# Designing a minibinder against N-acetylglutamate synthase

A methionine at the very start of the target chain offers a long, flexible, nonpolar side chain for a binder to pack around. The target is an acetyltransferase, N-acetylglutamate synthase from Methanosarcinaceae, and the sequence shown may be one domain of it.

Target sequence: MKLSAGDVGFRPATEQDMQDIKCIASTYFLDTDGLEYSDCIVATLQNRIIGIACFKYTECPELHTIAVHPNYKGKGIGALLARELGLTLCKGQKCIYVRTTVPGFFEKVGFVALENNMKKELWADCAGCDRFNNCKQAVMRLELRREEYADNGNNQYL

Starting binder, 66 residues: SELERKLALLEEKLRAEGFDPDDFEVTIYGKREDGDLVVSAAYDTPEGRKTRIYVIKGDDVVLIFN

Folding the sequences together gives this model.
């Protein structure tokens, strides 16, 4: 094995990170309204923020935002962000949900697709949505019980 | 060292999965309060460069992304 010099760190966000968090989120045109630094994990390289993952609990526990700086994509950083979010900010939850147009990525992280009608049960905005039948977002769930994940095979960790 | 021990466990895991550990570049993703080590193992294939991510927890090496 050849070890490479690299120092990508993962930590809870601080208030001082908020401008950089909003900058990365806006690169992907993600909504940052109501985003709290206390609900976010950041990935850092050389003191720069290169990725974010944010939890939100309005009606259910949701991975609301995940983004990796374009220059650092394809390195598994998004999967590590989701793992850190689950181990730290979400560790009191049995599971976490996502609504996504990219279900393939979340399957690799360990999320399992749910029936589309589950969106109506999990979110009031989906239950009342006139465009529900045209919504392209998949709904997926990740189990967060660490001991059960250790026993359940390859996808038991984030 | 504890780091050397955990990397030896990773080497053993890669061999058990049918890989040659010498084909891999390993990146350490950082800091563990509880002794967990999170690593990226990158290697080249005919389809391009691929990355596998492992968590090394105690004596266990767990693949979390491929």
């Amino acid at each position: 094995m050849k070890l490479s010099a690299g120092d990508v760190g993962f930590r809870p966000a601080t208030e001082q990170d908020m401008q950089d968090i909003k900058c990365i989120a806006s690169t992907y045109f993600l909504d940052t309204d109501g985003l709290e630094y206390s609900d976010c994990i950041v990935a850092t390289l050389q003191n720069r923020i290169i990725g974010i993952a944010c939890f939100k609990y309005t009606e259910c526990p949701e991975l609301h935002t995940i983004a990796v700086h374009p220059n650092y994509k394809g390195k598994g950083i998004g999967a590590l962000l989701a793992r850190e979010l689950g181990l730290t900010l979400c560790k009191g939850q049995k599971c976490i949900y996502v609504r996504t147009t990219v279900p393939g990525f979340f399957e690799k992280v360990g999320f399992v697709a749910l029936e589309n009608n589950m969106k109506k049960e999990l979110w009031a905005d989906c239950a009342g949505c006139d465009r529900f039948n045209n919504c392209k977002q998949a709904v997926m769930r990740l189990e967060l019980r660490r001991e059960e994940y250790a026993d359940n095979g390859n996808n038991q960790y984030l | 060292s504890e780091l050397e021990r955990k990397l030896a466990l990773l080497e053993e895991k890669l061999r058990a999965e049918g890989f040659d550990p010498d084909d891999f570049e390993v990146t350490i993703y950082g800091k563990r309060e509880d002794g967990d080590l999170v690593v990226s193992a990158a290697y080249d294939t005919p389809e391009g460069r691929k990355t596998r991510i492992y968590v090394i927890k105690g004596d266990d090496v767990v693949l979390i992304f491929n």

The binder has a helix and four strands. Its helix meets target Met1 and Leu3, and its first strand runs alongside the target's N-terminal segment. Its other strands face the target's Gly74–Gly76 loop and the helix that follows.

All structures and binding effects described here are computed, and none has been measured. Each mutant is made from the best design so far and compared with it. Replacements are always in the binder, and target residues are identified as such.

1. Y29M/S40Y changes the first and second strands. Tyr29 packs against target Val8, Phe10 and Leu80 and hydrogen-bonds to the backbone of target Lys75, a residue that Ser40 only grazes. The mutant is predicted to bind worse, and it has no reliable docked position. Loss of the aromatic ring or crowding at position 40 could be responsible.

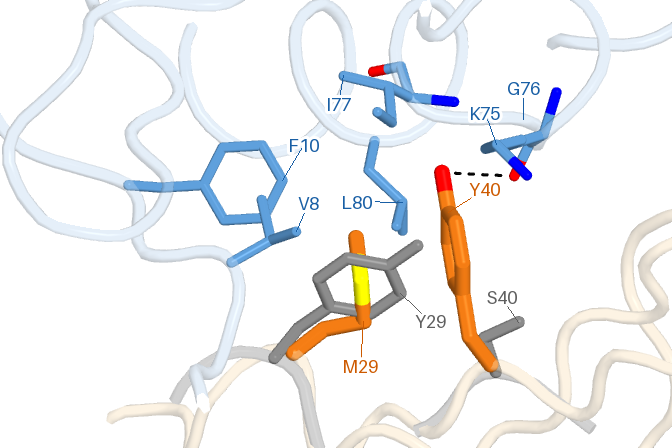
Y29M/S40Y, with old side chains in gray, new ones in orange and target residues, including Val8, Phe10, Lys75 and Leu80, in blue. These views use one predicted model apiece and draw its polar contacts as dashes; some don't hold up in repeat predictions, and the text doesn't count them.

2. V55A shortens a third-strand valine that rests against target Arg83. Computed binding goes down, and the binder's placement becomes uncertain. Alanine may be too small to cover the nonpolar stem of the arginine, and it also favors strands less than valine does.

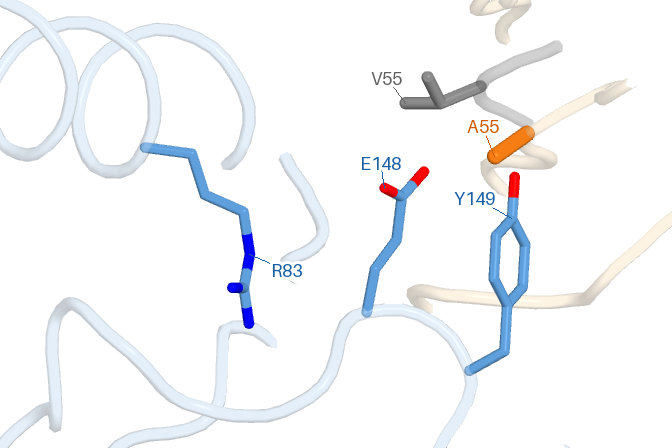
V55A with target Arg83, Glu148 and Tyr149.

3. G30N adds a side chain in the first strand, where Gly30 has no consistent target contact. The mutant is predicted to bind better, and G30N is carried forward. Asn30 has no lasting contact either, although binder Val62 now meets target Asn155. The local contacts do not explain the gain.

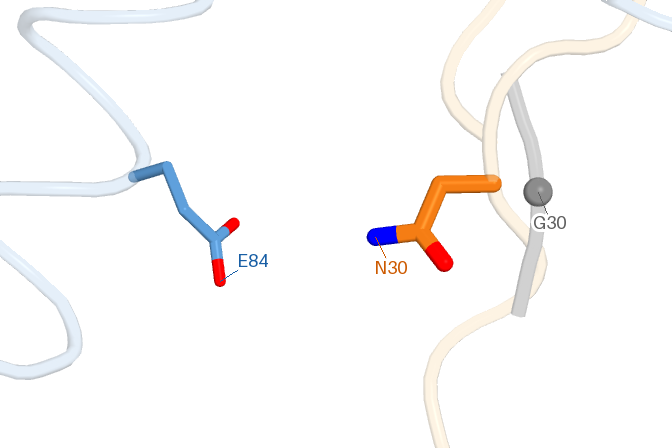
G30N with target Glu84.

4. I28L/E33D alters the first strand and the loop after it. Ile28 makes backbone hydrogen bonds with target Ser4 and Gly6, while Glu33 has no regular target partner. The pair comes out behind in the prediction. The backbones of Leu28 and Asn30 now bond to target Val8, suggesting a changed strand alignment, but neither replacement can be blamed alone.

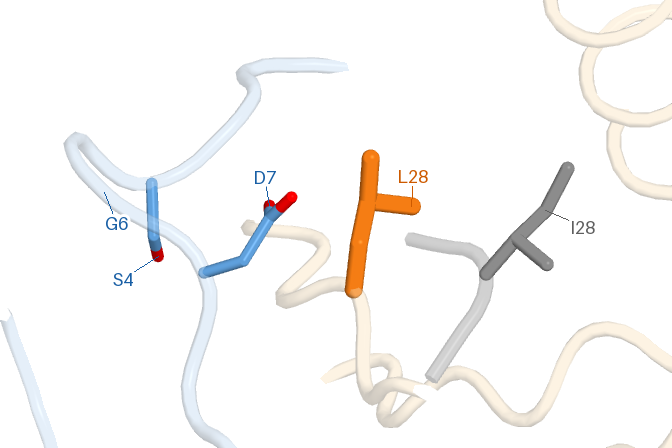
I28L with target Ser4, Gly6 and Asp7.

5. Y29K puts lysine in place of the first-strand tyrosine, which at this stage lies against target Gly6, Val8 and Leu80. Computed binding goes down sharply. No dependable binding mode emerges, probably because a flexible, charged chain is a poor substitute for a broad ring on this largely nonpolar patch.

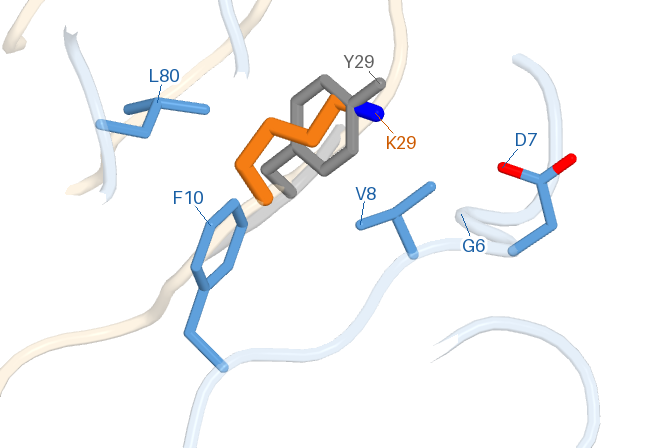
Y29K with target Gly6, Asp7, Val8, Phe10 and Leu80.

6. F65K replaces a fourth-strand phenylalanine that covers target Gly76 and Ala79. The mutant is a much poorer predicted binder and cannot be placed with confidence. Such small target residues leave a shallow surface that a ring can cover, whereas lysine would probably have to shed water without finding a compensating charge.

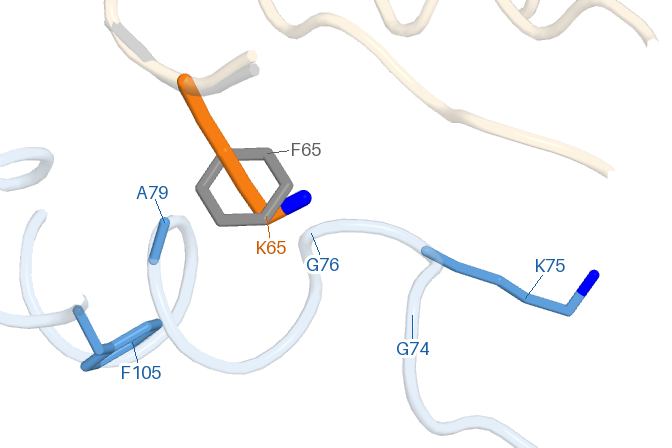
F65K with target Lys75, Gly76, Ala79 and Phe105.

7. I28L/T51I changes the first and third strands. Ile28 pairs through its backbone with target Ser4 and Gly6, and Thr51 only brushes target Gly74 and Lys75. The mutant is predicted to bind far better, and both replacements join G30N in the best design so far. Leu28 nestles against target Val8, Ile77 and Leu80, and Ile51 against target Gly74 and Lys75. Binder Glu11, Leu14 and Phe24 gain contacts with target Met1, while Asp22 loses its bond there. Added nonpolar packing is the likely benefit. Since I28L also appears in mutant 4, its effect may depend on the accompanying replacement.

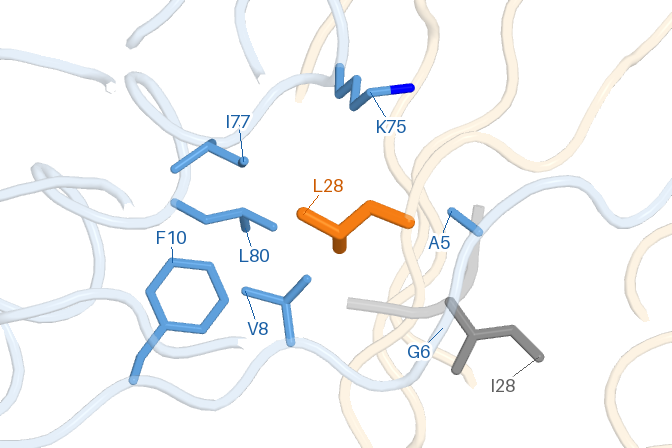
I28L with target Val8, Phe10, Ile77 and Leu80.

8. T27S/N66L alters the first strand and the binder's last residue. Thr27 lies against target Lys75 and hydrogen-bonds to its backbone, while Asn66 just reaches target Lys108. The mutant comes out far behind in the prediction, with no well-defined complex. Serine keeps the hydroxyl but lacks the methyl group, which may support both packing and strand shape. An effect of Leu66 cannot be excluded.

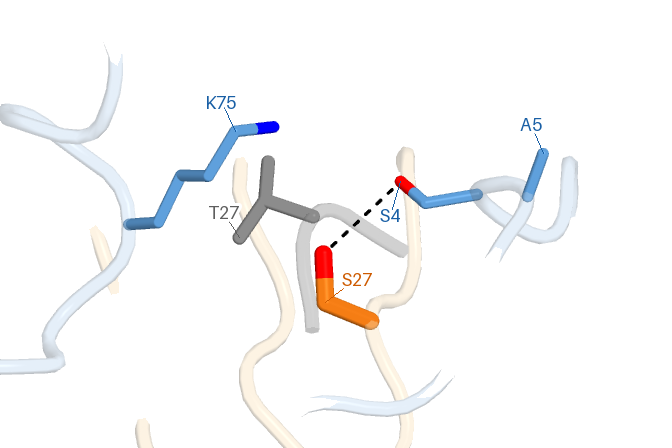
T27S with target Ser4, Ala5 and Lys75.

9. K31Y replaces a first-strand lysine that leans on target Asp7 and donates or accepts a hydrogen bond there through its own backbone. Computed binding goes down. Tyr31 keeps the bond but loses the packing, and it presumably also gives up a favorable attraction to the aspartate's negative charge.

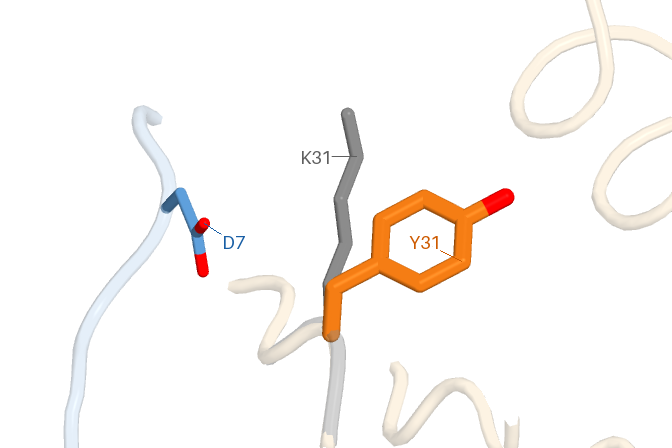
K31Y with target Asp7.

10. V26F/R32F introduces two rings into the first strand. Val26 touches target Met1 and Leu3 and pairs with the backbone of target Lys2 and Ser4. Arg32 forms a salt bridge with target Glu84, close to the like charge of target Arg83. The mutant is predicted to bind much worse. Phe26 retains similar contacts and Phe32 meets target Phe10 and Glu84, but the binder moves, and Leu10, Glu11 and Leu14 lose contacts with target Met1. Bulk at position 26 and the missing salt bridge may both contribute.

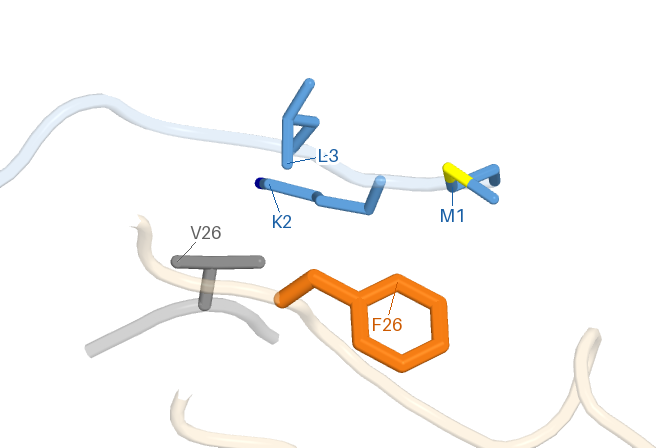
V26F with target Met1, Lys2 and Leu3.

11. L14E puts a charge in the helix, where Leu14 touches target Met1. Computed binding is essentially unchanged, and the replacement is not kept. Glu14 still contacts the methionine, although Val26 loses a backbone bond to target Ser4. Glutamate's methylene groups may supply enough packing while its charged tip stays in water.

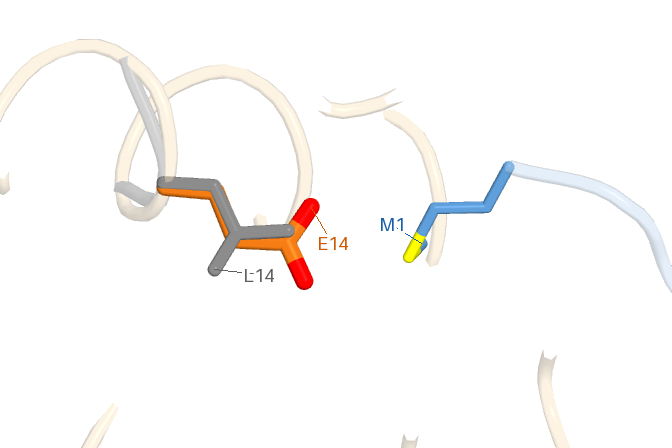
L14E with target Met1.

12. E25K reverses the charge of a first-strand glutamate that touches and hydrogen-bonds to target Ser4. The result is a far poorer predicted binder. Lys25 finds no stable partner, the binder shifts, and contacts from Leu14 to target Met1 and from Val26 to target Ser4 are lost. The glutamate probably helps align the strand by accepting a hydrogen bond, which lysine's side chain cannot do.

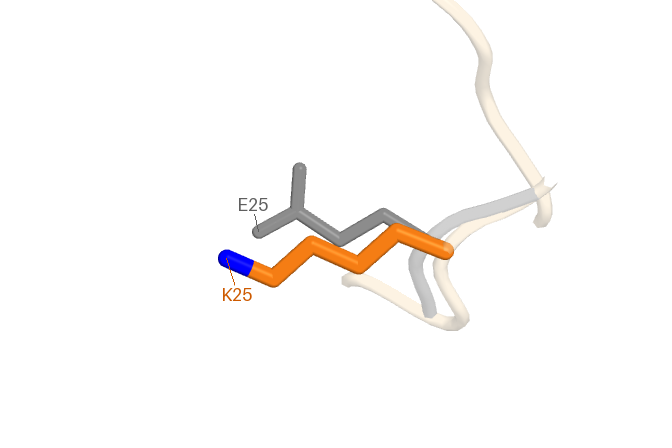
E25K, with no target residue near enough to be drawn.

13. Y29L exchanges an aromatic side chain for an aliphatic one. Tyr29 now lies across target Leu3, Gly6 and Asp7 and pairs with the backbone of target Val8. Computed binding goes down steeply, and the docking is unreliable. Taken with the methionine and lysine mutants, this suggests that the position needs tyrosine's flat shape or hydroxyl as well as nonpolar character.

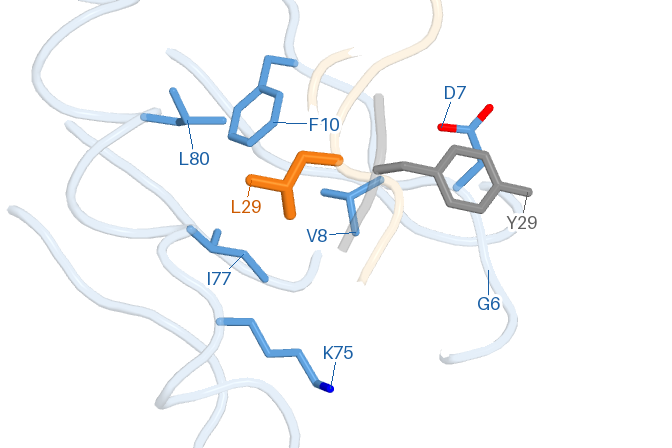
Y29L with target Gly6, Asp7, Val8 and Phe10.

14. R32M removes the charge from the first-strand arginine that pairs with target Glu84 near target Arg83. The mutant is predicted to bind far worse. Met32 makes no persistent contact, and Asn30 trades its hydrogen bond to the backbone of target Val8 for simple packing. The salt bridge appears to outweigh any repulsion from the neighboring target arginine, a reading that also fits mutant 10.

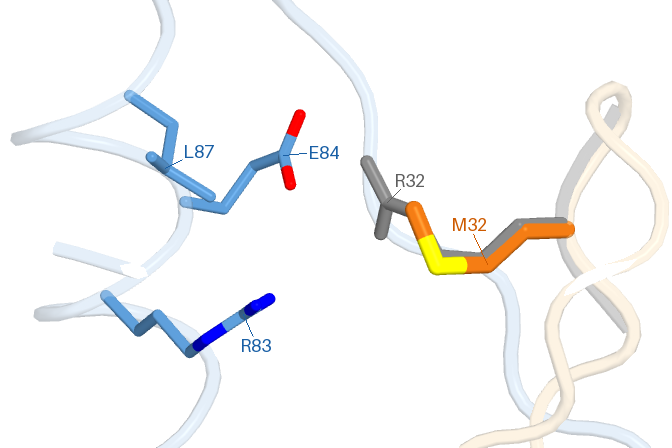
R32M with target Arg83, Glu84 and Leu87.

15. L28I/L63N changes two leucines. Leu28 sits against target Val8, Ile77 and Leu80, while Leu63 in the fourth strand has no sustained target contact. This mutant comes out well behind in the prediction. Ile28 instead touches target Asp7 and pairs with the backbone of target Val8, and the binder slips into a different hold on target Met1. Isoleucine's branch near the backbone may fit the nonpolar patch poorly, but Asn63 could also cause the loss.

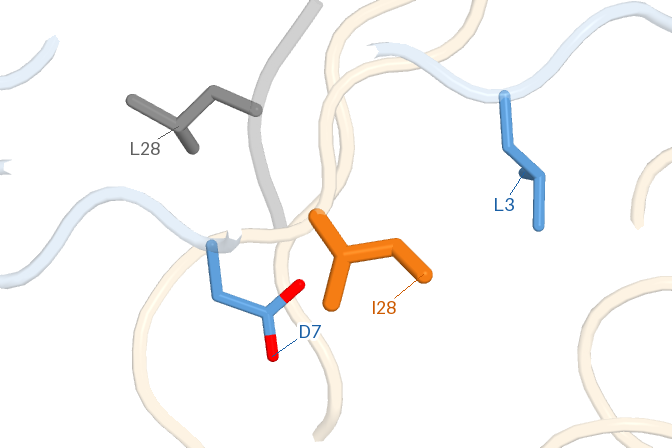
L28I with target Leu3 and Asp7.

16. K31I places a branched, nonpolar residue where Lys31 rests against target Asp7. The mutant is a poorer predicted binder. Its backbone bond to the aspartate survives, but the packing is gone, as is the bond from Thr27 to the backbone of target Lys75. The parallel with K31Y suggests that lysine's reach and positive charge are useful here.

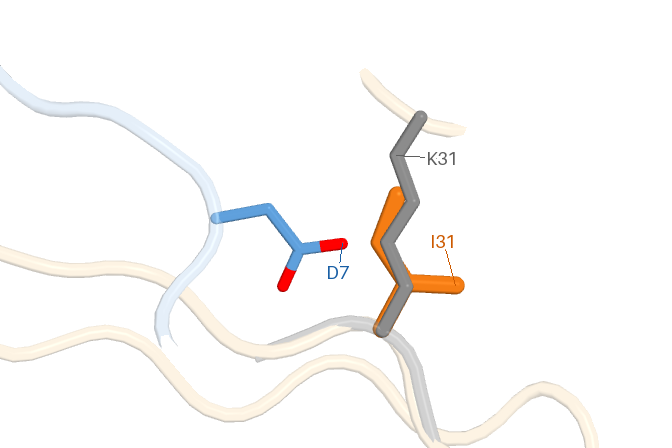
K31I with target Asp7.

17. E25R substitutes arginine for the glutamate that hydrogen-bonds to target Ser4. Computed binding goes down by a wide margin. In a shifted complex, Arg25 merely skims target Gln156, Leu14 leaves target Met1, and Val26 loses its backbone pairing with target Ser4. As with lysine, a long positive side chain seems unable to do the carboxylate's job.

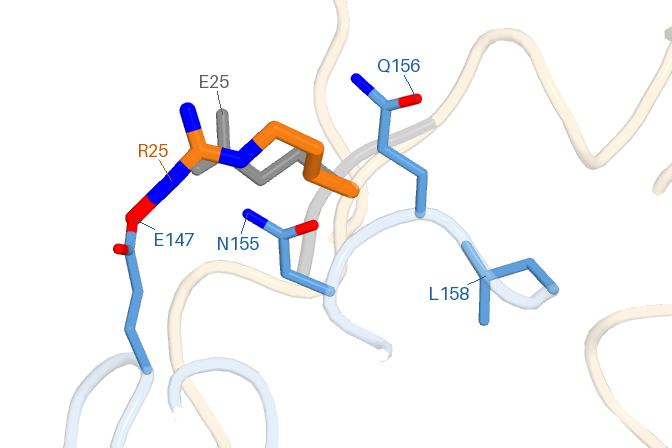
E25R with target Glu147, Asn155, Gln156 and Leu158.

18. L7Y/S40K enlarges a helix residue and a second-strand residue. Leu7 contacts target Met1, and Ser40 now hydrogen-bonds to the backbone of target Lys75. The mutant is predicted to bind much worse. Tyr7 reaches target Met1 and Leu3, but Lys40 has no steady partner, and the binder moves, losing contacts from Glu11 and Phe24 to target Met1. Either larger side chain could be disturbing the fit.

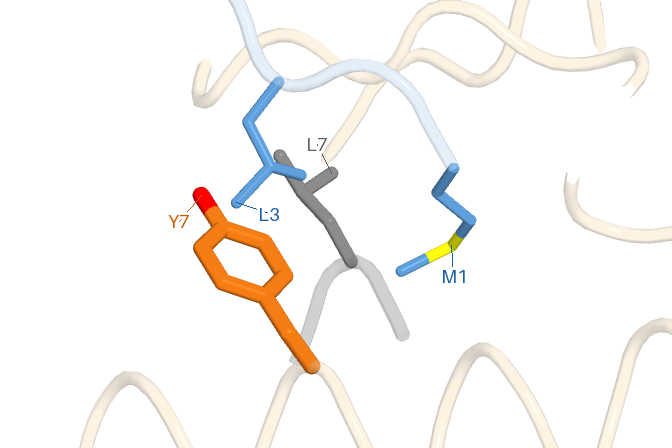
L7Y with target Met1 and Leu3.

19. L63R introduces a charge at the fourth-strand leucine that has no regular target contact. The mutant comes out far behind in the prediction. Arg63 makes no lasting contact either, yet the binder shifts, rearranging around target Met1 and losing the bond from Thr27 to target Lys75. Direct contacts do not explain this. Leu63 may support the binder's own fold, which would also fit mutant 15.

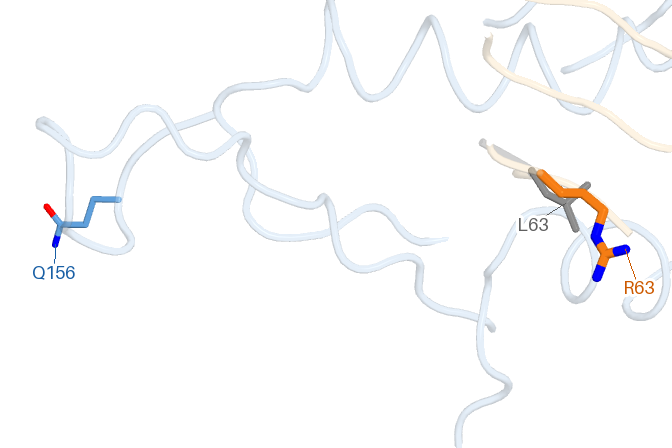
L63R with target Gln156.

The best design overall is mutant 7, which carries I28L/G30N/T51I relative to the start. It is predicted to bind far better than the starting binder, and its interface is modelled with confidence.

Final sequence: SELERKLALLEEKLRAEGFDPDDFEVTLYNKREDGDLVVSAAYDTPEGRKIRIYVIKGDDVVLIFN

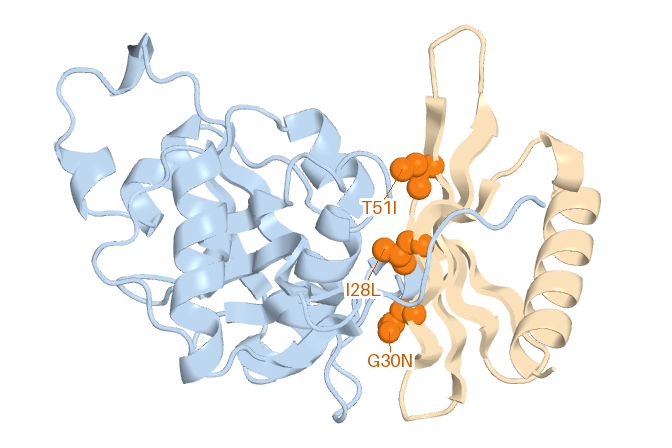
The whole final complex, with the target in pale blue, the binder in pale orange and the I28L/G30N/T51I side chains as orange spheres.

The predictions favor a binder that pairs its first strand with the backbone of the target's N-terminal segment, notably through Val26 and Tyr29, and surrounds target Met1 with Leu7, Leu10, Glu11, Leu14 and Phe24. Position 14 tolerates glutamate. Nonpolar packing is favored on the adjoining loop and helix, with Leu28 against target Val8, Ile77 and Leu80 in combination with Ile51 against target Gly74 and Lys75. Rings are preferred at Tyr29 and Phe65, and valine over alanine at position 55.

The favored polar residues have specific partners: Glu25 for target Ser4, Lys31 for target Asp7 and Arg32 for target Glu84. Asn30 bonds to the backbone of target Val8 in the final model. Thr27 and Ser40 both bond to the backbone of target Lys75, although neither is tested alone.

The predictions disfavor positive charge at positions 25, 29, 63 and 65, aliphatic substitutes for Tyr29, and uncharged residues at 31 and 32. Extra bulk at 7, 26 or 40 is suspect, but only on the evidence of double mutants. They also favor keeping Leu63, even though it has no steady contact with the target.